The target was a bacterial AlpA family transcriptional regulator, or possibly one domain of it: MNSEPWVTAEDVAQHLGVAKDTVYRWRERKALPAHRVGRLWKFQLSEVDDWVRSGGADEESTGPDKKEFSRR

The starting binder was a nanobody (VHH) of 122 residues: QVQLVETGGGLVQAGGSLRLSCAASGNIYQILIMGWYRQAPGKQRELVAAIMNGGRTTYADSVQGRFTISRDNAKNAVYLQMNSLTPEDTAVYFCNAIMLDPEDPLEILKYWGQGTQVTVSS

Predicted starting complex, target first:
């Protein structure tokens, strides 16, 4: 743990501009970092951002016009 | 299919300013984060600034107060105003966009531009 504030799933949804249900599905199915605090899931935006940046296949343009490819 | 095109790089004297622009084009669904990374020779690529779809911004400590990131949602574009430049800011600057996969909205796609050179002379 660090000194960063704990936020709710609604806060994460607003932060990224997605539906709250998407945040819960990411928690359940894609290992979005979250922590149990009592009966609630809480998040740190730094961990969420890191997860978003590391998620999916890293598609780097090393020459003209290279494109991102989705990977599962 | 998404492409990122950076413009605005170049040579500038120390203390000067540059404004970088990056526009995303193609089959754009929903952007989560856009931002700028940089890589100097012999160093790892590092985050410079990011702006989230919700409007929050993040800056590297080394650029805080000197650089300003902004975006134009209608154009799917992001801008980096770089003021008070120093030779330590010399690097290739890469635009980055992270967005939802329209075919599976639980998946995330990451796109990178080719990079634009910024050179700050003393």
């Amino acid at each position: 743990m660090n000194s960063e504030p704990w936020v709710t799933a609604e806060d994460v949804a607003q932060h990224l501009g997605v539906a709250k249900d998407t945040v819960y599905r990411w928690r359940e199915r894609k290992a979005l970092p979250a922590h149990r605090v009592g009966r609630l899931w809480k998040f740190q935006l730094s961990e969420v951002d890191d997860w978003v940046r590391s998620g999916g296949a890293d598609e780097e343009s090393t020459g003209p016009d290279k494109k991102e490819f989705s990977r599962r | 299919q998404v492409q990122l095109v950076e413009t605005g790089g170049g040579l500038v004297q120390a203390g000067g300013s540059l404004r970088l622009s990056c526009a995303a084009s193609g089959n754009i669904y929903q952007i989560l984060i856009m931002g700028w990374y940089r890589q100097a020779p012999g160093k790892q690529r590092e985050l410079v600034a990011a702006i989230m779809n919700g409007g929050r911004t993040t800056y590297a400590d080394s650029v805080q107060g000197r650089f300003t990131i902004s975006r134009d949602n209608a154009k799917n574009a992001v801008y980096l105003q770089m003021n008070s430049l120093t030779p330590e800011d010399t690097a290739v600057y890469f635009c980055n966009a992270i967005m939802l996969d329209p075919e599976d909205p639980l998946e995330i796609l990451k796109y990178w531009g080719q990079g634009t050179q910024v050179t700050v002379s003393s």

The site was largely helical and drew mainly on two stretches of the target, H15 to K30 and L45 to G55. Together they offered nonpolar side chains (L16, W26, W51, V52), charged ones (K30, D49, R53) and backbone groups free to form hydrogen bonds. The binder's CDR1 touched target G17 and V52, its CDR2 lay against target H15, L16 and D49, and its CDR3 covered target W26 and W51. Residues are numbered sequentially along each chain, not by an antibody scheme. All structures and binding effects described here were computed, and none was measured.

The first mutant, T58->K/I98->V/I108->L, was predicted to bind more tightly than the starting design and became the incumbent, the best design so far and the parent of the next mutant. In CDR2, T58 had made no lasting contact, whereas K58 formed a salt bridge with target D50 and lay against target R53 despite their like charges. In CDR3, the smaller V98 kept target R53 but lost V52, while L108 added target G55 to W26 and W51. The binder also shifted, and no single replacement could be credited.

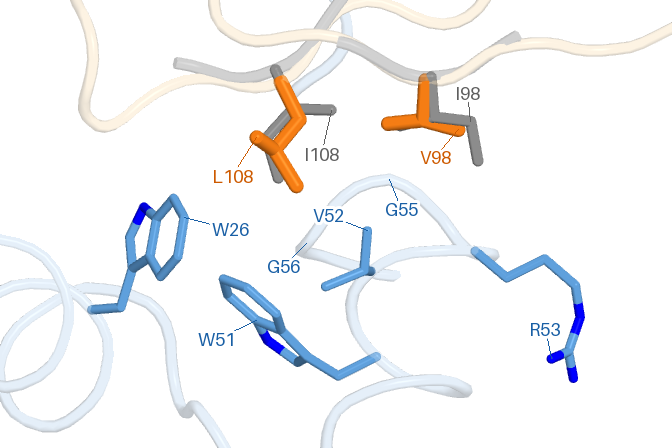
I108->L and I98->V near target W26, W51, V52 and R53, with the old binder laid onto the new pose, old side chains in gray, new ones in orange and target residues in blue. The close-ups each come from a single predicted structure, whose polar contacts are dashed; a bond that most other predictions lack is treated as absent in the text.

With I33->W/V98->L, the modelled interaction became much weaker. Binder I33, in CDR1, had rested on target V52 and R53, and binder V98 on that same arginine. The mutant could not be placed reliably, so its contacts were unknown. Enlarging two side chains that faced one patch may have crowded it.

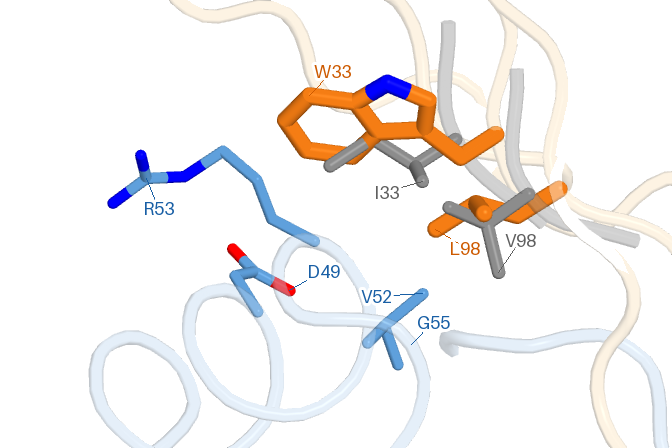
V98->L and I33->W beside target D49, V52, R53 and G55.

The single CDR1 replacement L32->T was predicted to bind far more weakly. Leucine had packed against target V52, and with threonine no dependable binding arrangement emerged. Threonine is shorter, branched near the backbone and partly polar, so it probably could not cover this nonpolar surface.

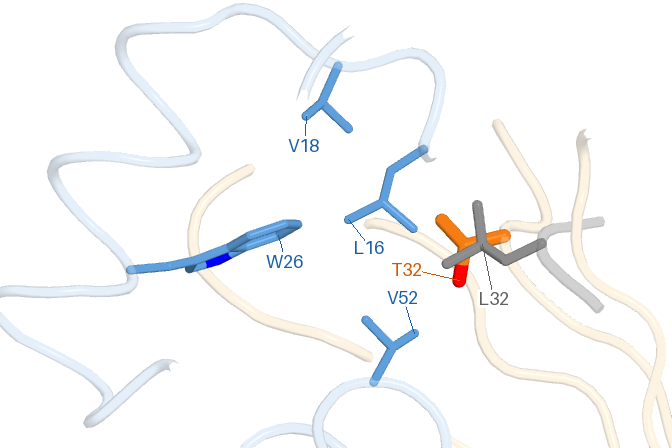
L32->T among target L16, V18, W26 and V52.

R56->N, in CDR2, weakened the modelled interaction. Arginine had lain along target H15 and L45 and ended in a salt bridge with target D49. Asparagine retained only the histidine contact, and the binder moved, bringing its L109 against target K67. That new contact apparently did not repay the loss of reach and charge.

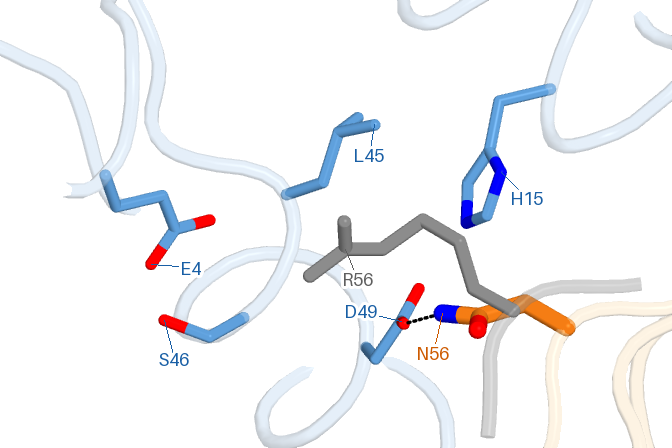
R56->N with target E4, H15, L45, S46 and D49.

For I33->R/V98->L/L108->F, predicted binding was much weaker. The original residues had covered target W51, V52, R53 and G55, but the mutant had no trustworthy pose. Arginine at binder position 33 might have repelled target R53, and the two larger nonpolar side chains might have fitted poorly; these effects could not be separated.

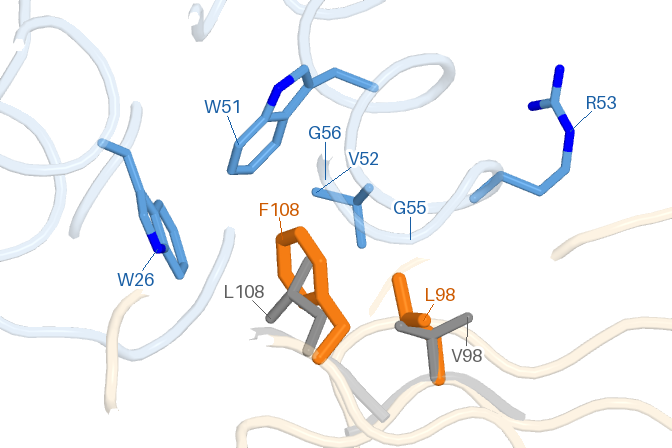
L108->F and V98->L near target W51, V52, R53 and G55, with the mutant laid onto the earlier design's pose.

N53->Y/L109->R strengthened the modelled interaction, and this mutant became the incumbent. Binder N53 had hydrogen-bonded to the backbone of target L16; the tyrosine instead packed against target L16 and G17, where glycine's lack of a side chain can let a ring approach closely. In CDR3, R109 reached target F69, whereas L109 had lacked a steady partner. Binder Q30 traded its hydrogen bond to target G17 for packing, and binder K58 lost its salt bridge with target D50.

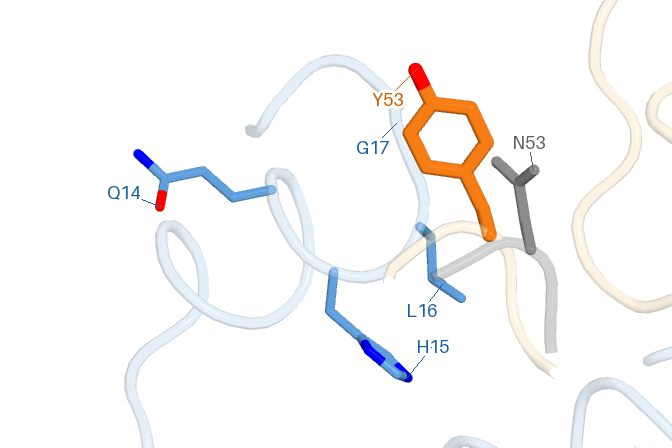
N53->Y alongside target Q14, H15, L16 and G17.

R109->K left predicted binding essentially unchanged, and the incumbent kept its arginine. Lysine gave up the contact with target F69, and binder K110 lost its packing against target S54. Neither seemed to matter much, which suggested that Y53 had contributed more to the preceding gain, although a benefit from positive charge at binder position 109 remained possible.

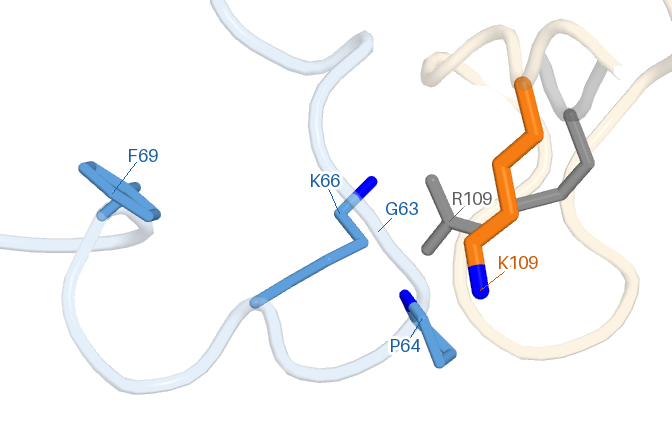
R109->K with target G63, P64, K66 and F69.

The mutant Y53->F/R56->G/P105->A was expected to bind far more weakly. Binder F53 preserved the tyrosine's contacts, and A105 in CDR3 grazed target T22 and W26 just as proline had. Binder G56, however, lost everything the arginine had provided in this incumbent: salt bridges with target E4 and D49, and packing against target H15, L45 and S46. That loss was the likeliest cause, though it was not isolated.

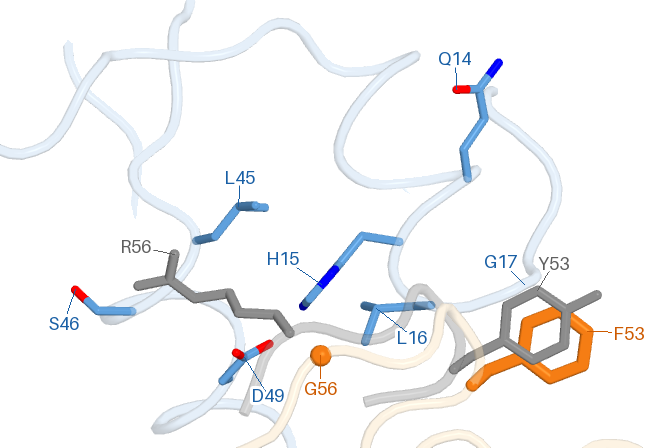
Y53->F and R56->G near target H15, L16, G17, L45 and D49.

L108->M made no appreciable difference to the modelled interaction and was not carried forward. In the incumbent, leucine touched target W51 and G55. The flexible methionine also reached target W26, V52 and G56, and binder L106 gained target T22. Wider contact thus did not ensure tighter predicted binding, perhaps because leucine already covered the surface that mattered.

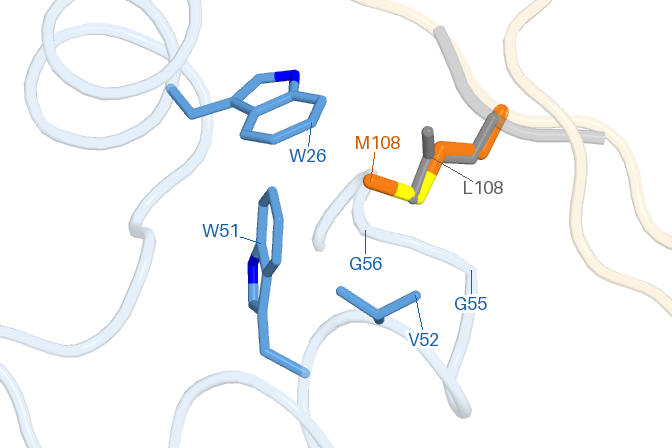
L108->M among target W26, W51, V52, G55 and G56.

After L32->F/L100->N/R109->K, the modelled interaction was much weaker. Binder F32 kept the leucine's partners, target L16, W26 and V52, and added V18 as the pose shifted. In CDR3, the polar N100 lost the packing against target W26, and K109 again let go of target F69. Because R109->K alone had been neutral, suspicion fell on the extra bulk at binder position 32, the lost tryptophan contact, or both.

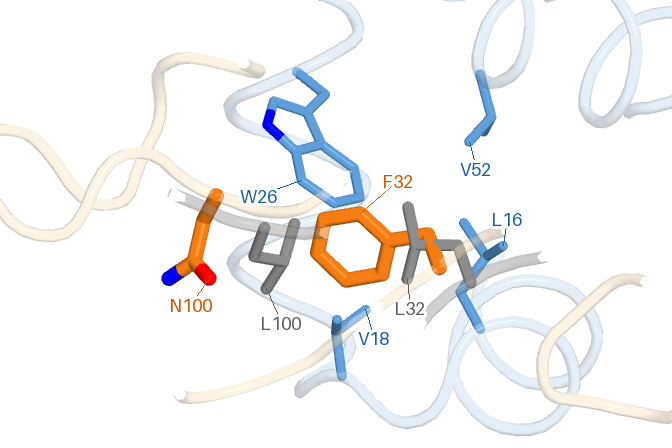
L32->F and L100->N with target L16, V18, W26 and V52.

R56->F was predicted to bind much more weakly. Phenylalanine touched only target H15, giving up the salt bridges with target E4 and D49 and the packing against L45 and S46. The binder shifted, its framework residue L47 leaving target R53 and its M52 leaving target V52. A large nonpolar ring evidently could not stand in for a long, flexible side chain with a charged tip.

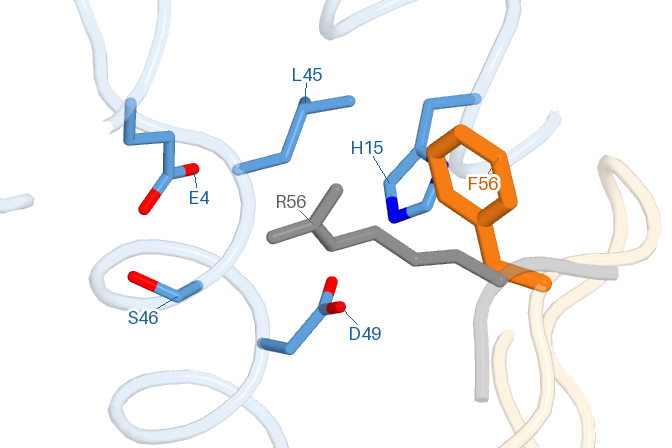
R56->F beside target E4, H15, L45, S46 and D49.

G54->E/R56->Y/L100->M greatly weakened predicted binding. Binder G54, in CDR2, had shared a main-chain hydrogen bond with target H15, which glutamate exchanged for packing against target Q14 and H15. Binder Y56 touched target H15 and D49 but could form no salt bridge. Binder M100 kept target W26 and added V18, and binder K58 regained its bridge with target D50. The lost polar contacts at binder positions 54 and 56 plausibly outweighed these gains.

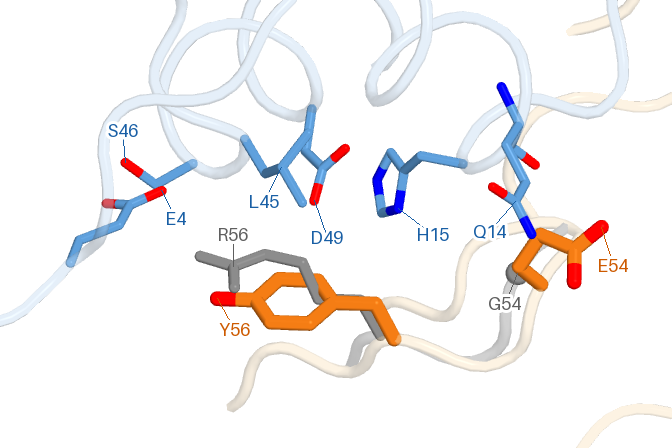
R56->Y and G54->E near target E4, Q14, H15 and D49.

The CDR3 mutant K110->D was predicted to bind more weakly. Lysine had donated a hydrogen bond to the backbone of target R53 and packed against target S54, at the end of a helix. Aspartate made no stable contact, and binder L47 lost touch with target R53. The exposed carbonyls at a helix's C-terminal end generally favor a positive donor, which may explain the cost of reversing the charge.

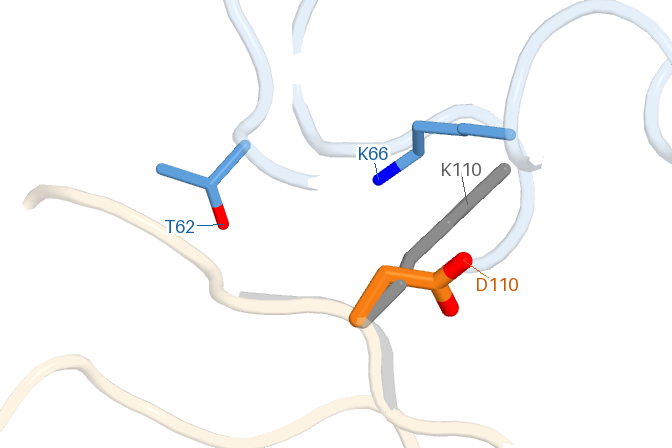
K110->D with target T62 and K66, the old binder laid onto the new pose.

With Y53->F/G54->F/L108->D, the modelled interaction became far weaker. No reliable pose was found, leaving only the old contacts as a guide. Aspartate would have put a charge where binder L108 had met target W51 and G55, and phenylalanine might have disturbed the close backbone approach of binder G54 to target H15.

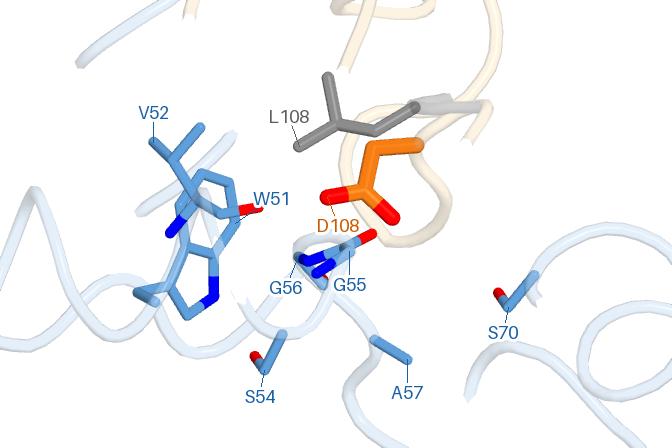
L108->D near target W51, V52, S54 and G55, with the mutant laid onto the earlier design's pose.

L32->Y/P105->I/E107->D was expected to bind much more weakly. Its position on the target was too uncertain to assign contacts. Tyrosine would have brought bulk and a hydroxyl to the nonpolar patch of target L16, W26 and V52, while shortening binder E107 might have strained its salt bridge with target K30. Binder P105 had hardly touched the target but could have shaped CDR3.

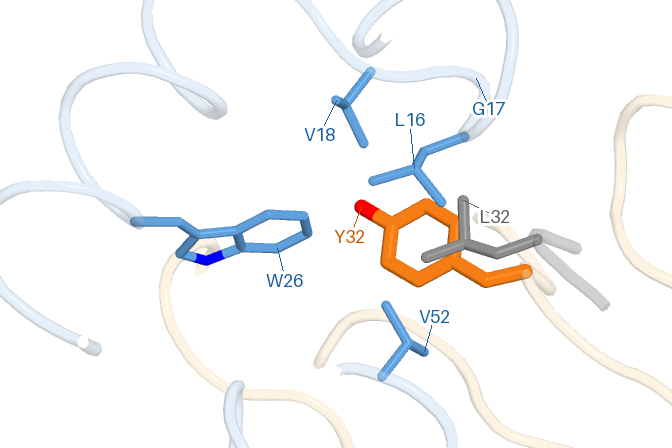
L32->Y among target L16, G17, V18, W26 and V52.

For G54->L/R56->S/L108->Y, the computed interaction was far weaker. The replacements altered the residues responsible for the backbone bond to target H15, the salt bridges with target E4 and D49, and the packing against target W51 and G55. No credible complex emerged. Losing binder R56 had already been costly alone, so the share of the other two replacements was unclear.

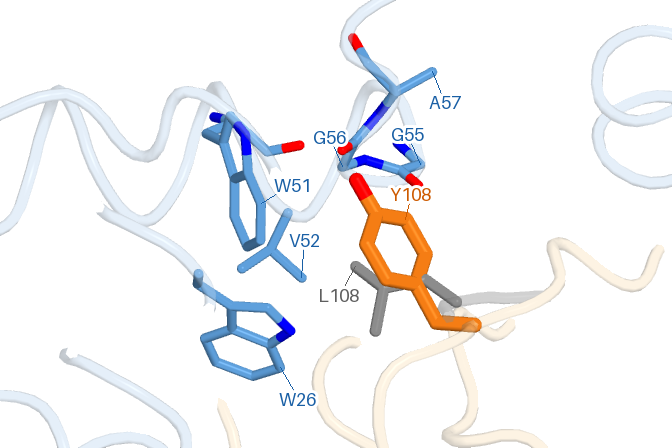
L108->Y near target W26, W51, V52 and G55, with the mutant laid onto the earlier design's pose.

I33->E was predicted to bind more tightly and became the incumbent. Isoleucine had packed against target V52 and R53. Glutamate gave up the valine but still lay along the arginine and now formed a salt bridge with it, while binder K58 ceased to pack against that like-charged residue. Pairing the charge of target R53 appeared to be worth more than the nonpolar contact surrendered.

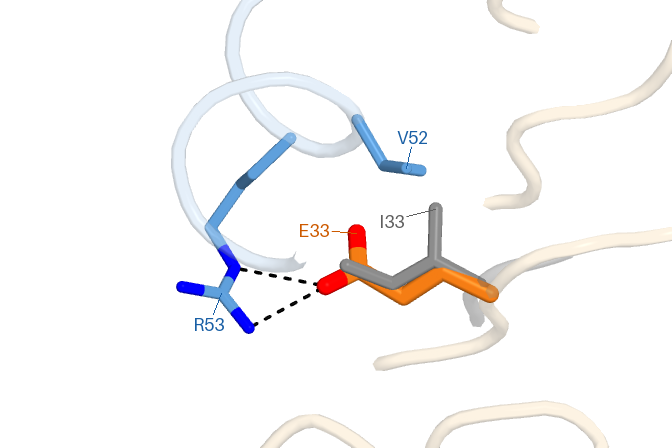
I33->E beside target V52 and R53.

L32->M/R56->Y made the modelled interaction much weaker. Methionine kept target L16 and W26 but exchanged V52 for V18. Tyrosine held only target H15, losing L45, S46 and the salt bridge with D49, and binder Q30 lost its hydrogen bond to the backbone of target L16. The result matched the other replacements of binder R56, so methionine could not be judged separately.

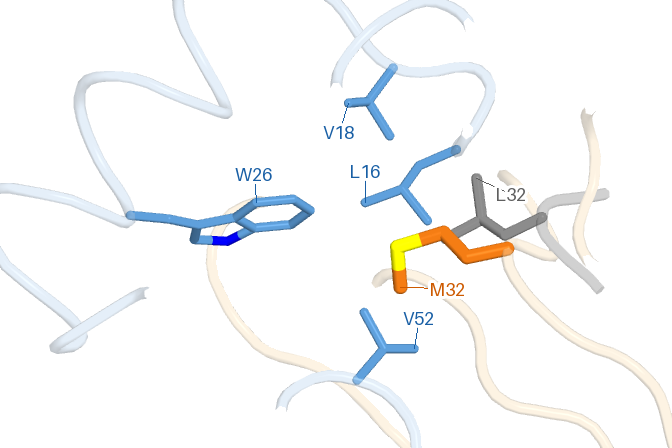
L32->M with target L16, V18, W26 and V52.

The best design overall carried I33->E/N53->Y/T58->K/I98->V/I108->L/L109->R. Its interface was modelled with confidence, and it was predicted to bind far more tightly than the starting nanobody.

Its sequence was: QVQLVETGGGLVQAGGSLRLSCAASGNIYQILEMGWYRQAPGKQRELVAAIMYGGRTKYADSVQGRFTISRDNAKNAVYLQMNSLTPEDTAVYFCNAVMLDPEDPLELRKYWGQGTQVTVSS

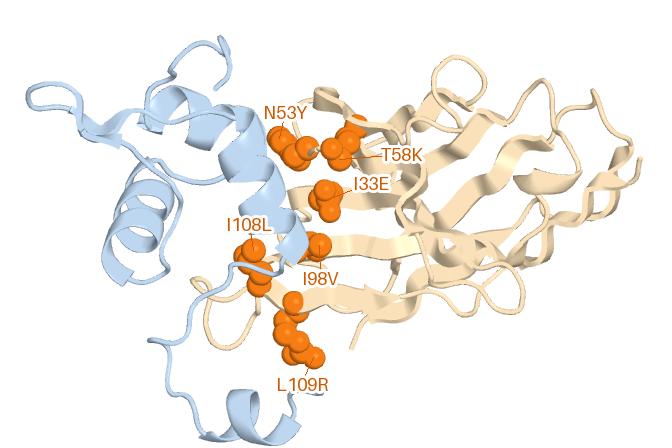
The whole final complex, with the target in pale blue, the binder in pale orange and the side chains that differ from the start as orange spheres.

Taken together, the predictions favored a binder with aliphatic side chains at the center of the site and matched polar groups around them. Binder L32, L100 and L108 covered the surface formed by target L16, W26, W51 and V52. Leucine was preferred to threonine at binder position 32, while position 108 accepted leucine or methionine. Aromatic residues at either position appeared only in much weaker predicted binders, though always with other replacements. A ring did appear to suit binder position 53, against target L16 and G17.

Around that center, the predictions favored arginine at binder position 56, reaching past target H15 to D49; every mutant that replaced it fared worse. They also favored glutamate at binder position 33, opposite target R53, and lysine over aspartate at binder position 110, against that arginine's backbone. Binder G54 and E107, paired with target H15 and K30, seemed worth keeping, although neither was changed alone, whereas binder position 109 took arginine or lysine equally well. The changes to avoid were those that removed or reversed the positive charge at binder positions 56 and 110, put short polar side chains on the nonpolar center or, less certainly, added bulk where the fit was already close.